The target is a ParD family antitoxin from the bacterium Motilimonas, the half of a toxin-antitoxin pair that holds its partner toxin in check; the chain modelled here may be one domain of it.

Target sequence: MTEKISLMLDTHFNSFVARQVATGRYASEKDVILAGLKALEHAEAKANALRFMMNNGCENALIEYSFEQLIAEFDDFAA

The binder is a nanobody, a single antibody domain that reaches its target mainly through three loops, CDR1, CDR2 and CDR3.

Starting design: QVQLVESGGGLVQAGGSLRLSCAASGSNSNIILTGWYRQAPGKQRDFLAVIIGRSITSYADSVKGRFTISRDNAKNTAYLQMNSLKVEDTAVYYCAALSYHNSYTDYWGQGTQVTVSS

Co-folded model of the target and the binder:
């Protein structure tokens, strides 16, 4: 189910979004914003995974794998 | 709300094998990681294995080489394959998961008994 959300962006974020579209990496300003939300989801998943591991005895996985390997699993998993 | 449903426990002779299952039911929530733990009477709960995402795994030294954790994302189910079982593996086995369902929440199963006889 799709819901509409309307946003008022300040000059700083409007300029940032416009610059991202100008790189050709994103087709629209909407795509830039959605990419930012996806990045936030990945950061929250990572933070919560670290909390779980520290609290539940599996912190040795942090030693066995590089930080980049762990992050790649979250990015590859695609929520 | 996510519920973790454990199965596959029971009585087995030493040297035998069991496969435990941990199915996440009641939701299509994203399971970020799943871990297996055990607790024998009078002892602390011990970490056994964790799977993070699709392929990152880590094991406690006491089970490394004998136990294998895996995940079937299509069934939203994690497994613990336990080979070469010993009497000292007798315990209640629990799965735990970090899930996203409205929020990031830890879930724990109710436990399944594994008894290894000599």

Residues are numbered sequentially along each chain, not by an antibody scheme. Every structure and ranking described here is computed by a prediction model, and none has been tested in the laboratory.

In the starting pose, the nanobody lies across helices of the target and the loops beside them. From CDR1, binder I32 rests on target F74, and L33 sits among A49, F52 and M53. Framework residues Y37 and F47 cover the N56 to C58 stretch. CDR2 runs along E64, Y65, L70, E73 and D76, with R54 forming a salt bridge to D76. In CDR3, L98 lies against N48, A49 and F52, Y104 covers E44, A45 and N48, and D106 pairs with R51. The surface is therefore mixed: greasy patches bordered by charges, mostly acidic on the CDR2 side. This design is the first reference.

The first variant carries D106E, near the end of CDR3. In the reference, D106 makes a salt bridge with target R51 and packs against F52. The variant ranks lower, and the starting design remains the reference. Its modelled pose is too uncertain to read contacts from. Since glutamate keeps the negative charge, its extra length is the likelier problem.

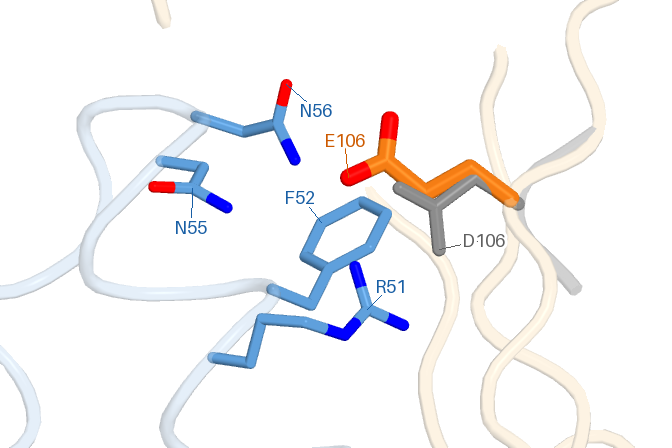
D106E, with the variant laid onto the earlier design's pose: old side chain gray, new one orange, and target residues R51, F52, N55 and N56 blue. Here and below, any dashes link polar atoms that lie close in one sampled model; the discussion ignores those that don't recur across predictions.

The next variant tests T57Y in CDR2. T57 meets the target through its own backbone, which hydrogen-bonds to Y65. Predicted binding is reduced, so the reference stands. The pose is again unreliable, but a large aromatic ring may simply be too bulky for a position whose listed contact needs no side chain.

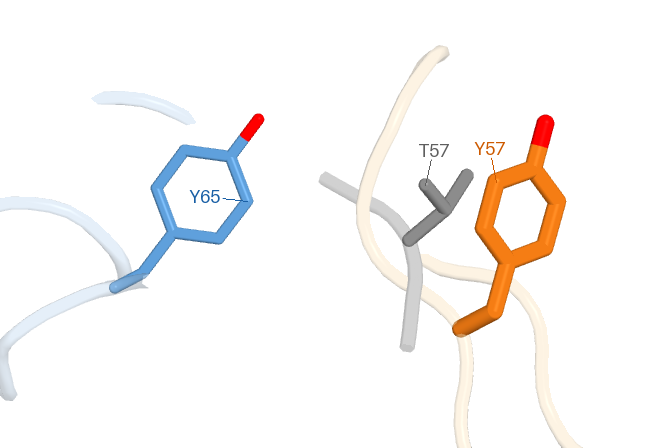
T57Y in close-up, with target residue Y65.

D106Y returns to the salt-bridge position, replacing the small acid beside R51 and F52 with a large, uncharged aromatic. This mutation is predicted to diminish binding, and the reference is kept. No trustworthy contacts can be listed for Y106. Tyrosine cannot supply the negative charge that faces R51, which is a plausible cause.

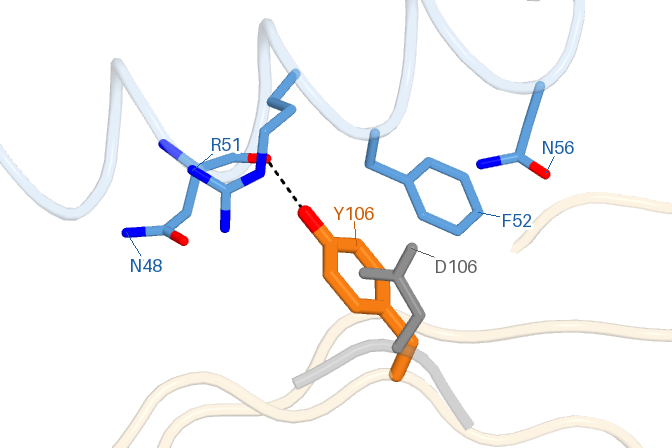
D106Y in close-up, with target residues N48, R51, F52 and N56.

Y104D/D106E alters two CDR3 residues together. Y104 packs on E44, A45 and N48 and its side chain hydrogen-bonds to the backbone of A45; D106 has the R51 and F52 contacts already described. The double variant ranks below the reference, which does not change. Neither new residue is placed with confidence. D106E is also unfavorable alone, so the part played by Y104D stays open, although an added acid near E44 would be expected to feel some repulsion.

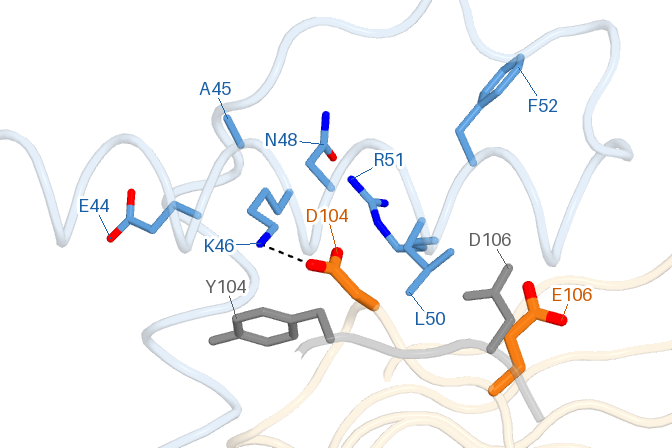
Y104D/D106E in close-up, with target residues E44, A45, K46, N48, L50, R51 and F52.

I32L/L33M reshapes the greasy tip of CDR1, where I32 touches F74 and L33 touches A49, F52 and M53. Predicted binding is improved, and this variant becomes the new reference. L32 now reaches F77 as well as F74, and M33 adds F74 to its earlier contacts. Nearby, the N30 side chain hydrogen-bonds to the backbone of F77, while R54 and R71 also pack on F77. Some contacts disappear: I52 with M53, A96 with F52, and L98 with N48. Both mutations keep the surface nonpolar while changing its shape, which may suit the phenylalanines better, but the pair was not separated.

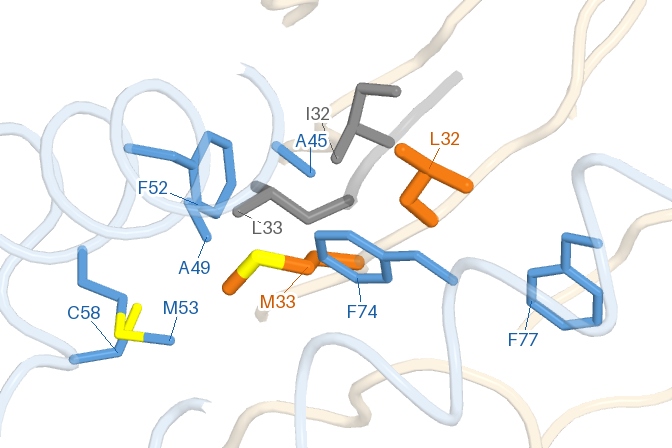
I32L/L33M in close-up, with target residues A45, A49, F52, M53, C58, F74 and F77.

G53S adds a small polar side chain in CDR2, where G53 only grazes E73 and F77. The variant ranks lower than the reference and is set aside. S53 does gain a hydrogen bond to E73 and packs against it. In exchange, N30 loses its bond to the F77 backbone, and R54 loses both its backbone bond to E73 and its packing on F77. A side chain where there was none probably disturbs its neighbors by more than the new bond repays.

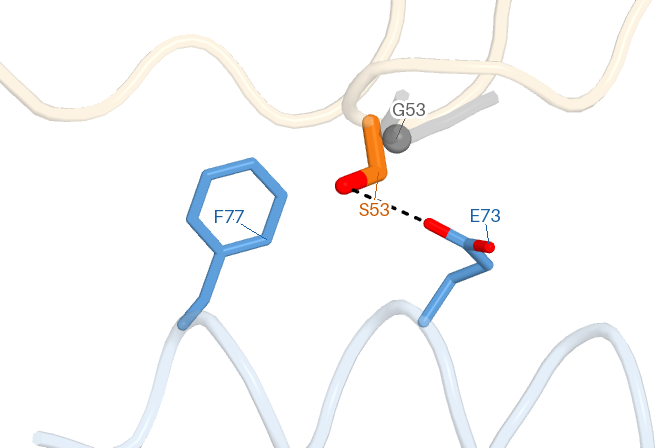
G53S in close-up, with target residues E73 and F77.

R54Q removes a positive charge from CDR2. In the current reference, R54 hydrogen-bonds to E73 through its backbone and packs on F77; the salt bridge to D76 seen at the start is no longer listed. Predicted binding is essentially unchanged, and the reference stays. Q54 keeps the backbone bond but not the F77 contact, and R71 also leaves F77. The arginine side chain appears to contribute little here.

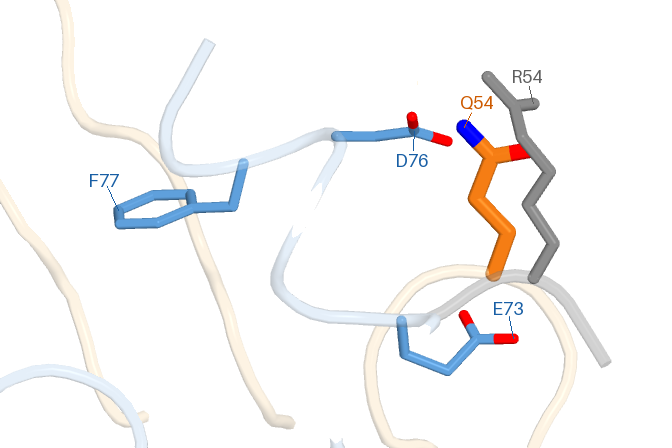
R54Q in close-up, with target residues E73, D76 and F77.

R54G goes further, deleting the side chain at the same site. The ranking hardly moves, and the reference is retained. G54 still makes the backbone bond to E73, while N30 and L32 lose their contacts with F77. This agrees with the glutamine result: the bond that persists needs no side chain.

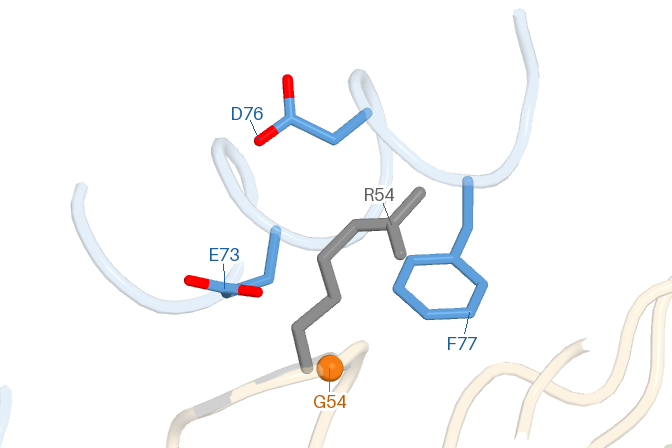
R54G in close-up, with target residues E73, D76 and F77.

R54E reverses the charge at this position. The variant is predicted to bind less well, so the reference does not move. E54 merely skims E73, its backbone bond is gone, and contacts from I52 to L70 and R71 to F77 vanish too. Repulsion between the new acid and the target's E73 and D76 is the likely reason.

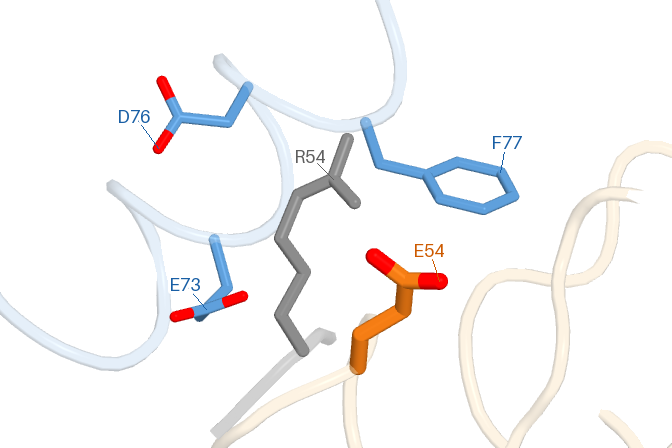
R54E in close-up, with target residues E73, D76 and F77.

Y104L/D106H changes the CDR3 pair again. Y104 packs on E44, A45 and N48, and D106 holds R51 and F52. Predicted binding falls, and the variant is not carried forward. Its contacts cannot be read with confidence. Losing the acid opposite R51 is a reasonable suspect, though the leucine's share cannot be told apart.

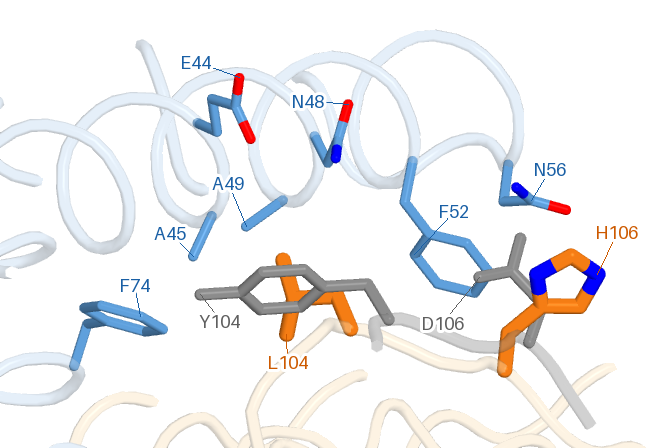
Y104L/D106H in close-up, with target residues E44, A45, N48, A49, F52, N56 and F74.

S58P sits at the far end of CDR2, where S58 packs on A61 and hydrogen-bonds to E64. The variant comes out below the reference, which is kept. P58 touches A61, L62 and Y65, and A96 regains F52. Yet the bond to E64 is lost, along with N30's bond to F77, Y37's to N56 and T57's to Y65. Proline's side chain has no polar group to offer E64, so greasy contact seems a poor trade.

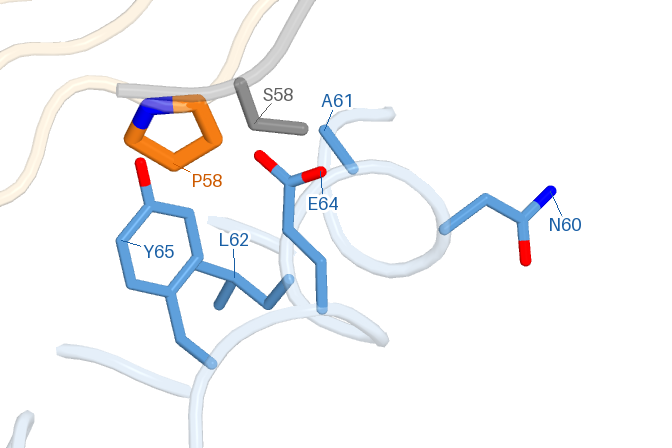
S58P in close-up, with target residues N60, A61, L62, E64 and Y65.

N30D swaps a neutral CDR1 side chain for an acidic one. N30 hydrogen-bonds to the backbone of F77 and packs on that residue. The variant ranks higher and becomes the reference. D30 itself now has only a glancing contact with F77. Elsewhere, L98 packs on A49, and Y100 packs on E41 and hydrogen-bonds to H42, while M33 loses F74, I52 loses L70 and R54 loses F77. The direct contacts do not explain the gain; a small shift that favors CDR3 is possible, but unproven.

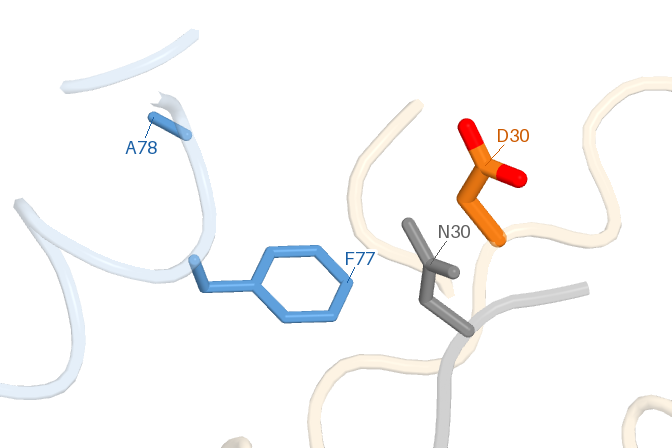
N30D in close-up, with target residues F77 and A78.

L32Y/S103D joins a CDR1 mutation to one in CDR3. L32 packs on F74 and F77; S103 packs on A45 and N48, hydrogen-bonds to N48, and also bonds through its backbone to N48 and R51. Predicted binding drops sharply, and the reference remains. Y32 actually gains contacts, touching A45, A49, F74 and F77 and bonding to the backbone of A45, but D103 keeps no steady contact with the target. The loss of the S103 network is the most visible damage, although the two mutations were not tested apart.

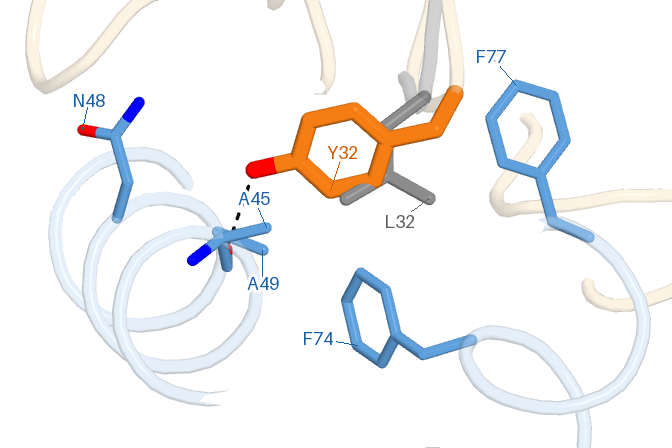
L32Y in close-up, with target residues A45, N48, A49, F74 and F77.

S58N revisits the serine that packs on A61 and bonds to E64, this time with a larger polar residue. It ranks lower, leaving the reference in place. N58 keeps both contacts and adds N60, so the contacts do not account for the decline. Extra size at a snug position is one possibility.

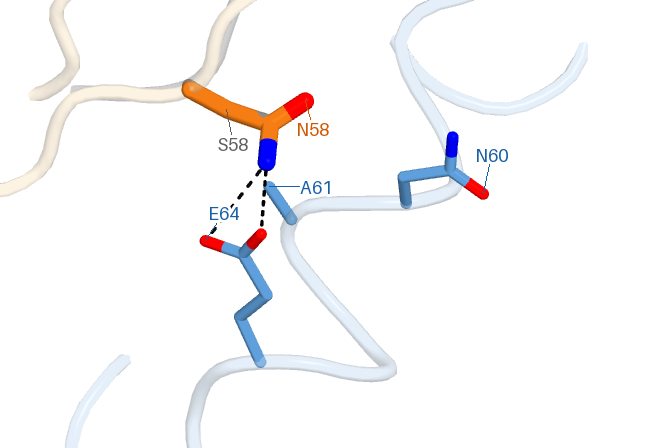
S58N in close-up, with target residues N60, A61 and E64.

I56V trims a CDR2 side chain that packs on Y65, L70 and E73. Predicted binding is about the same, and the reference is retained. V56 still meets Y65 and E73 but no longer L70, as might be expected of a slightly smaller greasy residue.

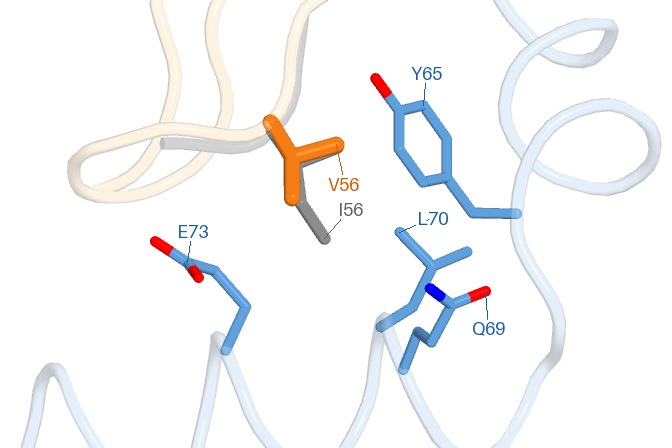
I56V in close-up, with target residues Y65, Q69, L70 and E73.

R54Y places an aromatic ring where R54 now contributes only its backbone bond to E73. This mutation is predicted to boost binding, and the variant becomes the reference. Y54 keeps the backbone bond and packs on F77. Contact between two aromatic rings is a plausible source of the gain.

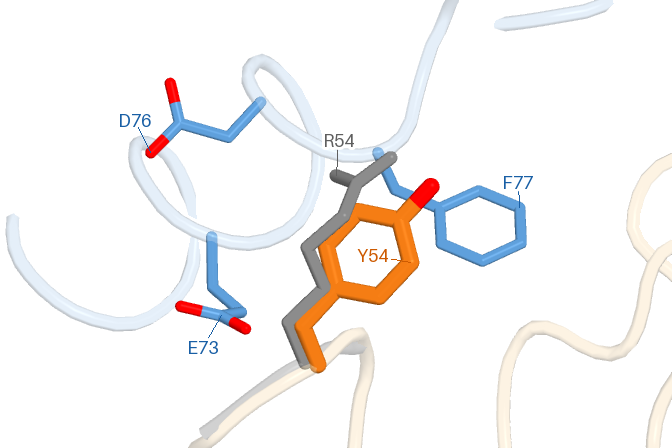
R54Y in close-up, with target residues E73, D76 and F77.

L98K puts a positive charge in the middle of CDR3, where L98 packs on N48, A49 and F52. The variant ranks lower, and the reference stays. K98 retains only F52; D106 loses its salt bridge to R51 and its bond to N56, and S103 loses its backbone bond to R51. A charged side chain probably fits poorly in this largely greasy contact.

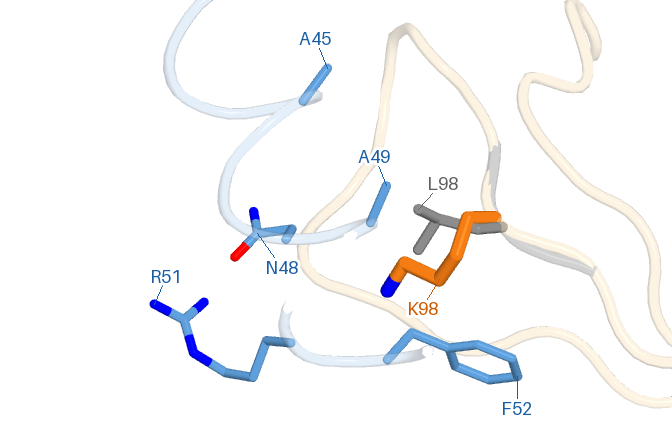
L98K in close-up, with target residues A45, N48, A49, R51 and F52.

T105F enlarges a CDR3 residue that lies just within reach of R51. Predicted binding is unchanged, and the reference is kept. F105 has the same marginal contact, which suggests that the side chain adds little at this position.

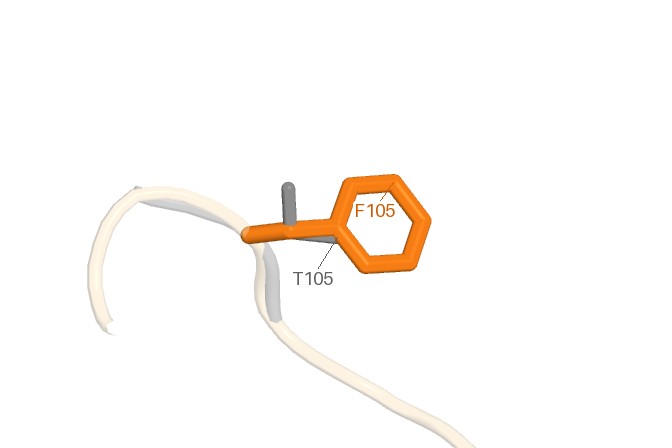
T105F in close-up, where no target residue is near enough to be drawn.

The overall best design is therefore the starting nanobody with N30D/I32L/L33M/R54Y, and it is predicted to rank far above the start.

Final design: QVQLVESGGGLVQAGGSLRLSCAASGSNSDILMTGWYRQAPGKQRDFLAVIIGYSITSYADSVKGRFTISRDNAKNTAYLQMNSLKVEDTAVYYCAALSYHNSYTDYWGQGTQVTVSS

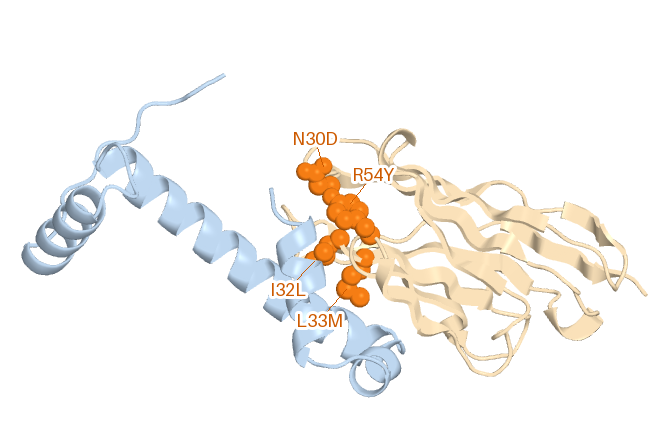
The whole final complex, with the target pale blue, the binder pale orange, and the side chains that differ from the start shown as orange spheres.

Taken together, the predictions favor a binder that offers this target greasy and aromatic side chains at its center and well-placed polar ones at its edges. In CDR1, leucine at 32 and methionine at 33 suit the patch formed by A49, F52, M53, F74 and F77, though their separate shares are unknown. Aspartate at 30 is favored for reasons the contacts leave unclear. In CDR2, position 54 wants an aromatic that can meet F77; neutral replacements for arginine are tolerated, but an acid beside E73 and D76 is best avoided. Position 53 favors glycine, 57 favors threonine over tyrosine, and 58 favors a small serine that can bond to E64. Position 56 needs a greasy residue, with isoleucine and valine about equal. In CDR3, leucine at 98 should stay nonpolar, and aspartate at 106 is favored for both its charge and its short length opposite R51. Y104 and S103 make useful-looking contacts, but they were changed only alongside other residues, so keeping them is a cautious choice, not a demonstrated need.